Interviewer: The target is a thioesterase domain-containing protein.

Target sequence: MSDWFVHALRVRYQETDRMGVVYHANVLNWFEIGRTEWIRSLGVSYRKLEEAGLYLPVVEAEVRFHRPALYDDIVEVRTRPTDLTPTGIAFAYEIRRRNGESDGQPNDSDDGLAAGPAEGADAGELLASGRTRHAWLNARWKPCRLDRQAPEVYAVLERVCPARRNG

Starting minibinder: GKFFLSDDGIELEIELPTDFGILTVRLYKIEDHVEIIVSNENGDNLVKLTWPKEYFENEEKRKFLIEKLKEDAKKYIKYLFPPFEFLKN

Computed backbone of the complex, before any changes:
């Protein structure tokens, strides 16, 4: 239940408005980064799925904003699956400001951002939370079943997702 | 699915024509937060954004948010949803 996949990134100036506050639309982009990196960590990539004629558009999104992210923050994009069916998948997300400094030096972004999944460190301040729901579509943009179209992928996802234990 | 939040106030309602039909953007002021809901012509709620109410107590922040929402709703709805054929069955 507390198996967040964590991807860290530094907030860039172009992601903020003229007051230094990250646009709300950027949070949805961060959710996309989170789920893309999450599925990649399982040995699956959206690109390979799309090359095989499988698409996973967002059909519903929800974002709750708590506090703004600011330029040069290090934020953790936390992602976990919340539901898996043969026809879709859902995710939950948290965006948290990472506590402390990345390396103590005012320098380039290479340090601290290439770290893998979160350690056991306490979660930082919650900036935003949300969820997305997705449907599996084939190359003709029709709903399809992942357990039929790519059963090996479905098996990988089934092992890490909470849904379908009775199925 | 539909959301039933509060019946007591729609502060703003905007219709946005898109390649996927007309989207309706509604802003609801609830006692401790504001919700912005984007719906399609079928009544499906596609996007829900929830904000602390203090964002709407400051007029400059409120205007900025509403302006950006109008821009982003058009971009996000197109980006988030499948081609027109999927929406029509």
């Amino acid at each position: 239940m507390s198996d967040w996949f964590v991807h860290a990134l530094r907030v860039r100036y172009q992601e903020t408005d003229r007051m230094g506050v990250v646009y709300h639309a950027n949070v949805l982009n961060w959710f996309e980064i989170g789920r893309t990196e999450w599925i990649r960590s399982l040995g699956v990539s959206y690109r390979k799925l799309e090359e095989a004629g499988l698409y996973l558009p967002v059909v519903e999104a929800e974002v709750r904003f708590h506090r703004p992210a600011l330029y040069d923050d290090i934020v953790e994009v936390r992602t976990r699956p919340t539901d898996l069916t043969p026809t879709g998948i859902a995710f939950a997300y948290e965006i948290r400001r990472r506590n402390g400094e990345s390396d103590g030096q005012p320098n380039d972004s290479d340090d601290g951002l290439a770290a893998g999944p979160a350690e056991g460190a306490d979660a930082g301040e919650l900036l935003a939370s949300g969820r997305t729901r997705h449907a599996w579509l084939n190359a003709r943009w029709k709903p399809c079943r992942l357990d039929r179209q790519a059963p090996e992928v479905y098996a990988v996802l089934e092992r890490v997702c909470p849904a379908r234990r009775n199925g | 699915g539909k959301f039933f939040l509060s019946d007591d106030g729609i502060e703003l309602e905007i219709e946005l024509p898109t390649d996927f039909g007309i989207l309706t953007v509604r802003l609801y002021k609830i006692e401790d937060h504001v919700e912005i809901i984007v719906s399609n012509e079928n009544g499906d709620n596609l996007v829900k954004l929830t904000w602390p109410k203090e964002y709407f107590e400051n007029e400059e922040k409120r205007k900025f948010l509403i302006e950006k929402l109008k821009e982003d709703a058009k971009k996000y709805i197109k980006y988030l949803f499948p081609p027109f054929e999927f929406l029509k069955n």

Designer: Every structure and outcome here comes from computational prediction, with nothing measured at the bench.

Interviewer: What happens in the first trial, with p.Leu49Met + p.Lys68Pro in the binder?

Designer: The prediction is essentially unchanged, so the starting sequence remains the working design. On the binder's fourth strand, Met49 keeps leucine's contacts with target Val63 and Phe65 and also reaches Leu28. In the binder's second helix, Pro68 lies against target Tyr23 as lysine does, though proline usually strains a helix. Other contacts come and go, perhaps cancelling out.

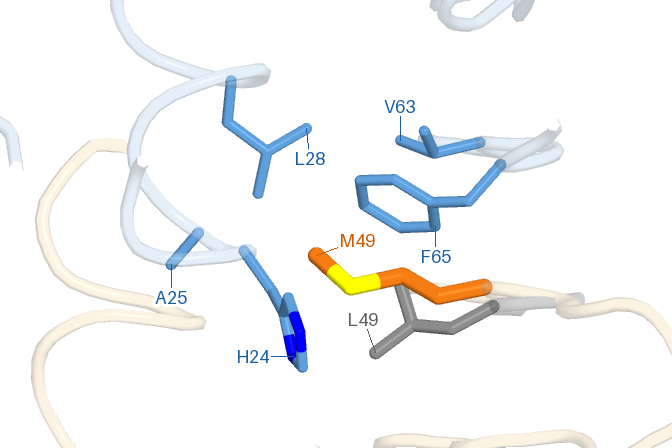
Binder p.Leu49Met, with the old side chain gray, the new one orange, and target His24, Ala25, Leu28, Val63 and Phe65 blue. These views use one predicted model apiece and draw its polar contacts as dashes; only those that persist from model to model count as bonds in the text.

Interviewer: How about p.Leu46Ala + p.Tyr55Val?

Designer: Neither a gain nor a loss is predicted, and the pair is dropped. Binder Ala46 retains the hydrogen bond to target Ala61, which joins two backbones and so needs no particular side chain. In the binder's first helix, Tyr55 only grazes target Arg67 and Pro68, and valine makes no lasting contact. The binder shifts position, but little seems to depend on either side chain.

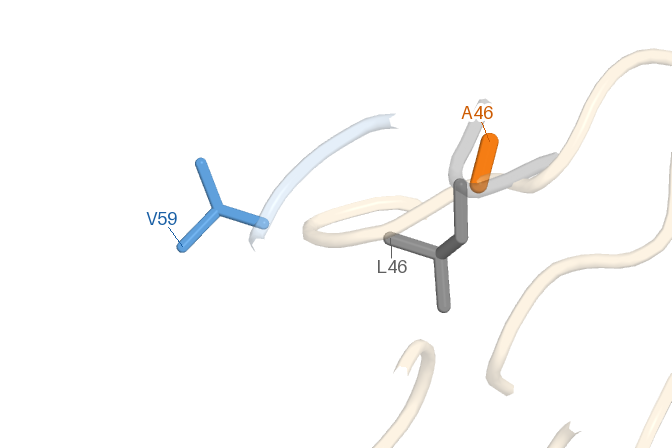
Binder p.Leu46Ala with target Val59.

Interviewer: What comes of p.Thr50Ile + p.Lys61Phe?

Designer: A predicted gain, and both mutations enter the working design. Binder Ile50 keeps the backbone hydrogen bonds to target Val63 and Phe65, and rests against Glu62 as well as Arg64. Like threonine, it is branched and suits a strand, but its extra nonpolar surface may better cover the carbon stems of those charged residues. In the second helix, Phe61 meets target Met19, where lysine has no stable partner. Either mutation could be responsible.

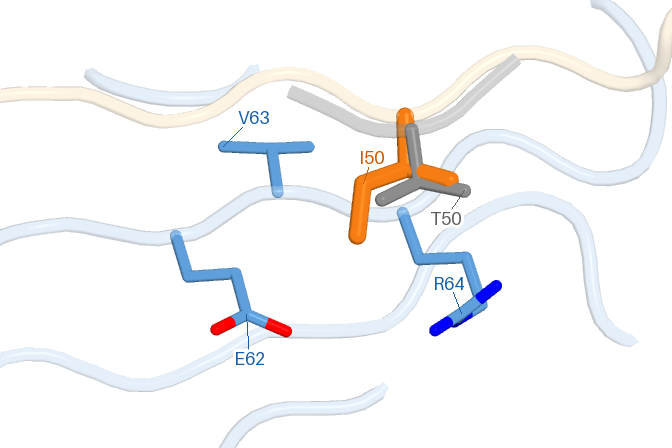
Binder p.Thr50Ile with target Glu62, Val63 and Arg64.

Interviewer: And p.Pro52Asp + p.Phe84Leu?

Designer: The prediction holds level, so neither is kept. Binder Pro52 sits against target Phe65 and His66, whereas aspartate makes a backbone hydrogen bond to the former and a hydrogen bond to the latter. Trading packing for polar bonds may be an even exchange here. Binder loop position 84 has no consistent contact with either side chain.

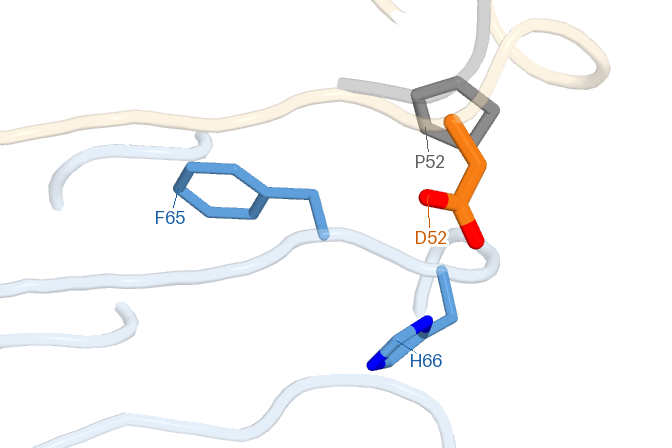
Binder p.Pro52Asp with target Phe65 and His66.

Interviewer: Where does p.Leu46Trp + p.Lys68Leu lead?

Designer: To no real predicted change, and the working design stands. Binder Trp46 adds a backbone bond to target Val59 and spreads over Glu60 and Ala61, while position 68 lacks a stable contact before and after. Elsewhere, binder Lys78 forms a salt bridge with target Glu32, but binder Leu80 leaves target Val58. New contacts evidently need not add up to a better interface.

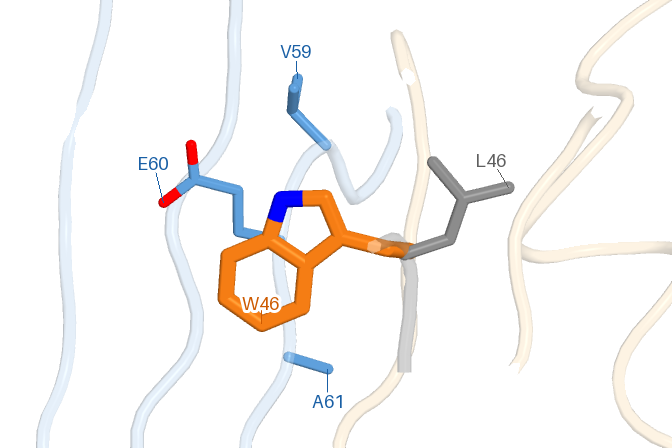
Binder p.Leu46Trp with target Val59, Glu60 and Ala61.

Interviewer: What does p.Lys48Leu + p.Lys68Tyr do?

Designer: It brings a predicted loss and is discarded. Binder Leu48 preserves the backbone bonds to target Ala61 and Val63 and still touches Glu62, but removes a positive charge beside that acidic residue. Binder Tyr68 finds target Val21 and Ala25, and the binder settles differently. The missing charge or the bulky new ring could be the cause.

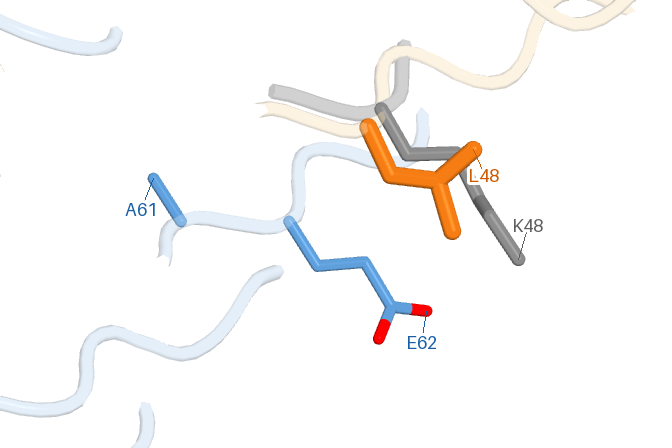
Binder p.Lys48Leu with target Ala61 and Glu62.

Interviewer: How does p.Tyr79Arg + p.Leu80His fare?

Designer: The predicted gain is large, and both join the working design. At the end of the binder's second helix, Leu80 simply rests on target Val58. Histidine keeps that contact, adds a backbone hydrogen bond there and reaches target Glu32, an acidic neighbour that may suit its polar ring. Binder Phe81 also picks up target Glu60. Binder Arg79, like tyrosine, only brushes target Glu32, but its positive charge could help, so the credit belongs to the pair.

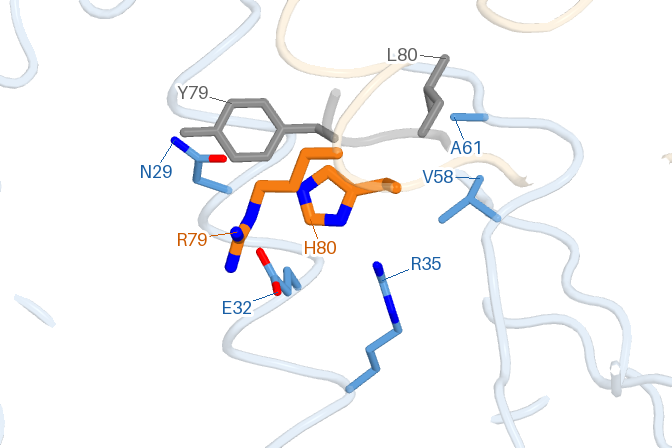
Binder p.Tyr79Arg + p.Leu80His with target Asn29, Glu32, Arg35, Val58 and Ala61.

Interviewer: What about p.Tyr76Met + p.Leu87Val?

Designer: It is a predicted tie, so neither carries forward. From the second helix, flexible Met76 touches target His24 and Ala25 in addition to tyrosine's partner, Leu28. In the binder's tail loop, the shorter Val87 gives up leucine's contact with target Val59. Closer packing in one place may offset looser packing in the other.

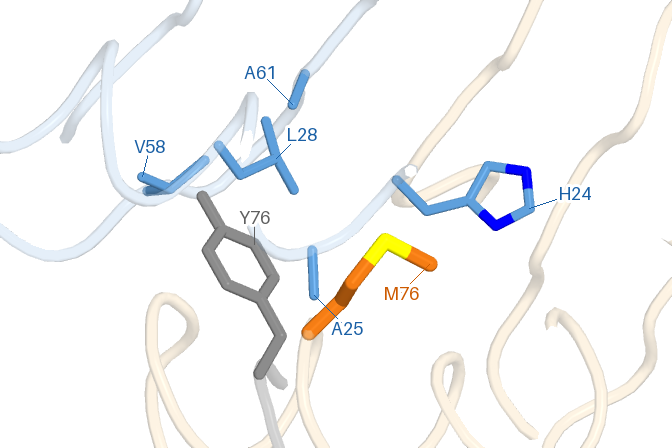
Binder p.Tyr76Met with target His24, Ala25, Leu28, Val58 and Ala61.

Interviewer: And the trial of p.Phe61Trp + p.Asp72Glu?

Designer: The prediction hardly moves, and the working design stays. Both helix residues grow while keeping their chemical character. Binder Trp61 extends from target Met19 to Val21, and binder Glu72 touches target Tyr23 as well as Ala25. The smaller side chains seem to cover this surface well enough.

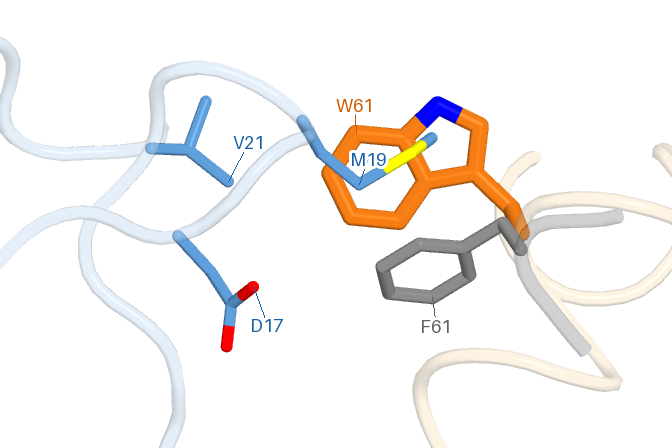
Binder p.Phe61Trp with target Asp17, Met19 and Val21.

Interviewer: What follows from p.Phe64His + p.Asp72Glu?

Designer: No appreciable change is predicted, so both are left behind. Binder Phe64 leans on target Asp17, while histidine, with its ring nitrogens, hydrogen-bonds to Asp17 and Tyr23 and touches Met19. Binder Glu72 stays on target Ala25, and binder Phe86 parts from target Trp141. The new polar bonds may only repay the cost of displacing water.

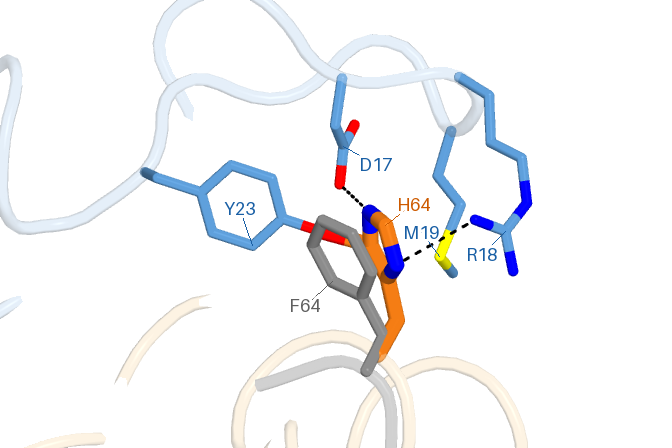
Binder p.Phe64His with target Asp17, Arg18, Met19 and Tyr23.

Interviewer: How does p.Ile50Trp + p.Glu60Tyr turn out?

Designer: As a predicted loss, and it is not adopted. Binder Trp50 keeps isoleucine's backbone bonds and packing and adds packing against target Val63. In the second helix, Tyr60 remains on target Met19 and gains a hydrogen bond to Arg18. These contacts don't explain the loss, although removing a negative charge near that arginine is one possibility.

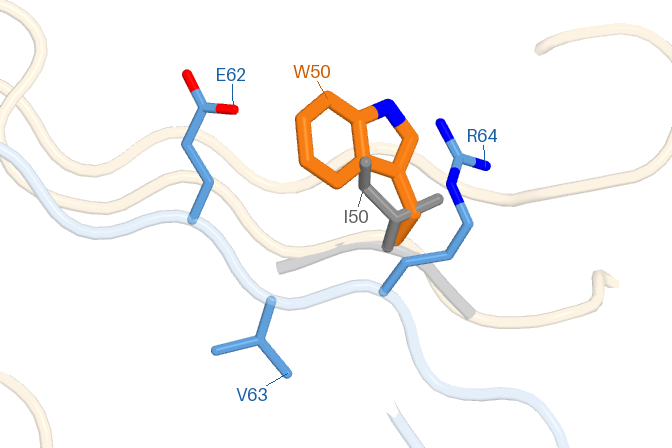
Binder p.Ile50Trp with target Glu62, Val63 and Arg64.

Interviewer: What is the result for p.Lys48Arg + p.Pro82Lys?

Designer: A loss is predicted, leaving the working design as it is. Binder Arg48 forms a salt bridge with target Glu62 but also brings its charge close to the similarly positive Arg64. In the tail loop, Pro82 nestles against target Pro57, Leu137 and Trp141, whereas lysine merely skims Pro57. Binder Phe86 loses target Trp141 too. Charge repulsion and the uncovering of a hydrophobic patch are both plausible causes.

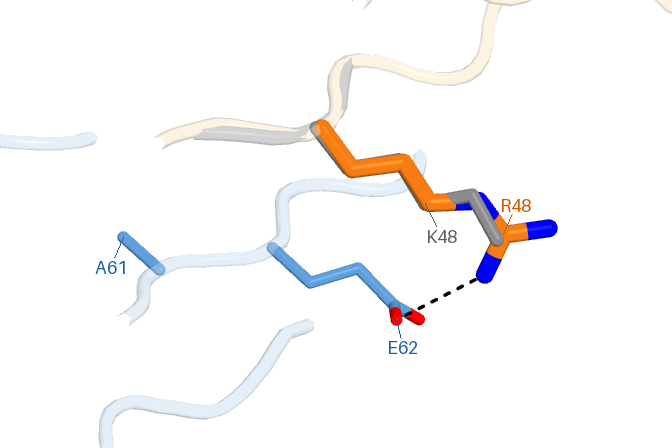
Binder p.Lys48Arg with target Ala61 and Glu62.

Interviewer: And p.Phe64Ala + p.Phe81Leu?

Designer: That pair gives a predicted loss and is set aside. Binder Phe81 lies across target Val58, Val59 and Glu60, and leucine holds none of them steadily, suggesting that the broad ring matters. Binder Ala64 exchanges target Asp17 for Met19 and Val21, other helix contacts rearrange, and binder Phe86 comes off target Trp141. The loss cannot be pinned on one site.

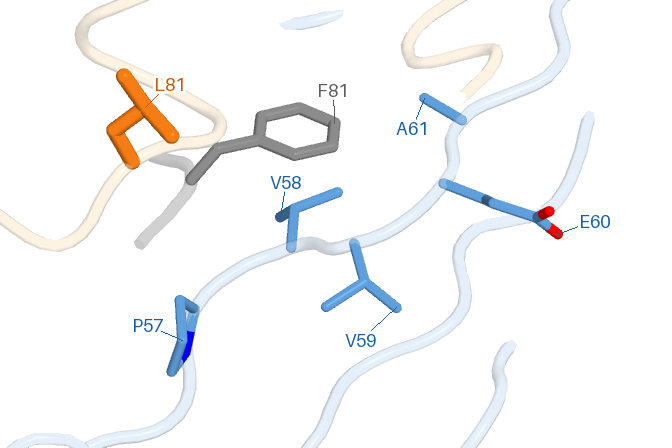
Binder p.Phe81Leu with target Pro57, Val58, Val59, Glu60 and Ala61.

Interviewer: What happens with p.Leu49Ser + p.Phe86Ile?

Designer: The predicted outcome is neutral, and neither is retained. Binder Leu49 contacts target His24, Val63 and Phe65, while small, polar serine scarcely reaches the latter two. Binder Ile86 stays on target Trp141 and swaps Lys142 for the more hydrophobic Leu137. Either that compensates, or the side chain at binder position 49 matters less than its contacts suggest.

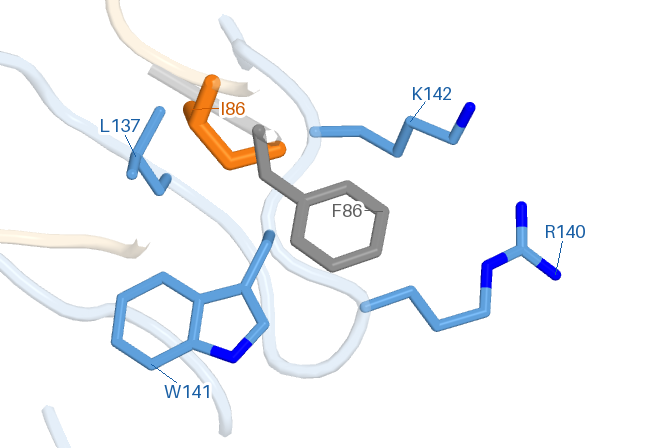
Binder p.Phe86Ile with target Leu137, Arg140, Trp141 and Lys142.

Interviewer: How about p.Val47Lys + p.Lys48Trp?

Designer: A large predicted loss rules the pair out. In the working design, Val47 only just meets target Ala61, while Lys48 makes backbone bonds to target Ala61 and Val63 and lies along Glu62. The mutant cannot be placed reliably on the target, so there are no new contacts to interpret. A new charge next to a bulky ring may disrupt the pairing of the strands.

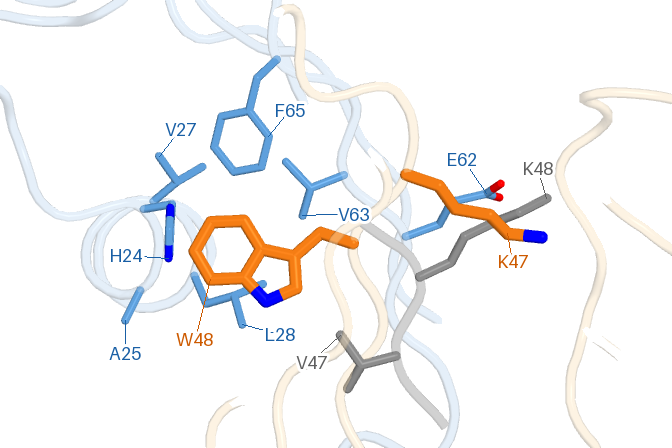
Binder p.Val47Lys + p.Lys48Trp with target His24, Ala25, Val27, Leu28, Glu62, Val63 and Phe65.

Interviewer: What does p.Lys48Met + p.Pro83Tyr give?

Designer: The predicted loss is large, and neither mutation is kept. Binder Met48 maintains the backbone bonds but, now uncharged, no longer touches target Glu62. Binder Tyr83 still meets target Trp141, though without proline's rigidity the loop may be less well shaped. Binder Phe61 and Phe86 also lose target Met19 and Trp141, respectively, so the disturbance reaches beyond the mutated sites.

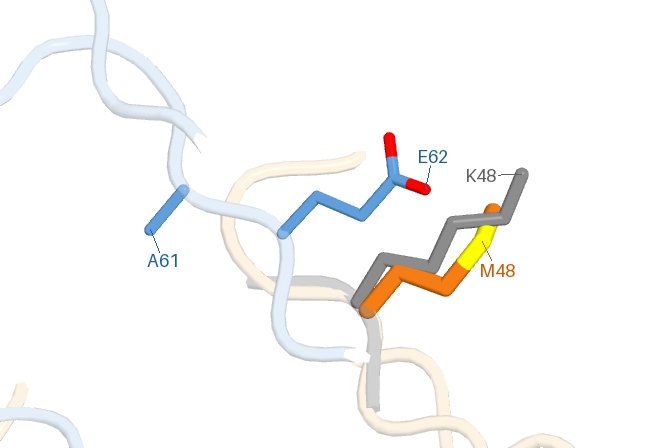
Binder p.Lys48Met with target Ala61 and Glu62.

Interviewer: Which design is best overall?

Designer: The one carrying p.Thr50Ile + p.Lys61Phe + p.Tyr79Arg + p.Leu80His, a large predicted gain over the start, with a confidently modelled interface.

Final sequence: GKFFLSDDGIELEIELPTDFGILTVRLYKIEDHVEIIVSNENGDNLVKLIWPKEYFENEEFRKFLIEKLKEDAKKYIKRHFPPFEFLKN

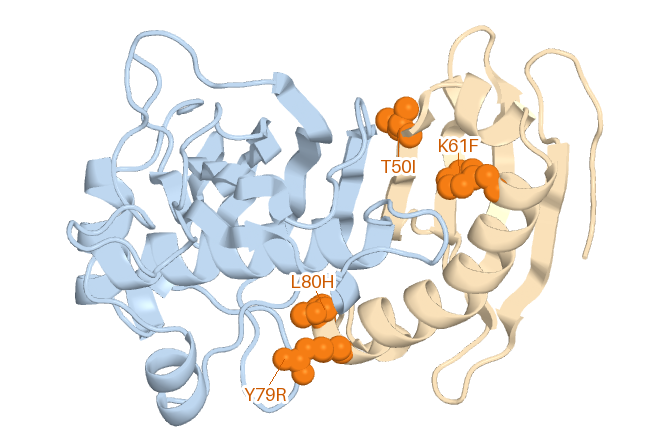
The final complex, with the target pale blue, the binder pale orange and side chains that differ from the start as orange spheres.

Interviewer: So what does this target want from a binder?

Designer: The predictions favor a strand that pairs its backbone with target Ala61, Val63 and Phe65 through binder positions 46, 48 and 50. Position 46 tolerates small or large side chains, while isoleucine at 50 suits target Glu62 and Arg64. Binder Lys48 looks worth keeping, since every trial replacing it is a predicted loss, though always alongside another mutation.

Along the helix, they favor an aromatic residue at binder position 61 against target Met19, and binder Arg79 with His80 near target Glu32 and Val58. In the tail, they favor binder Phe81 across target Val58 to Glu60, with prolines at binder positions 82 and 83 and a hydrophobic residue at 86 around target Trp141.

Allowing for the paired mutations, the predictions argue against tryptophan at binder position 48 or 50, lysine at 47 or 82, and a smaller side chain at 81. Extra bulk or hydrogen bonds alone bring no dependable predicted gain.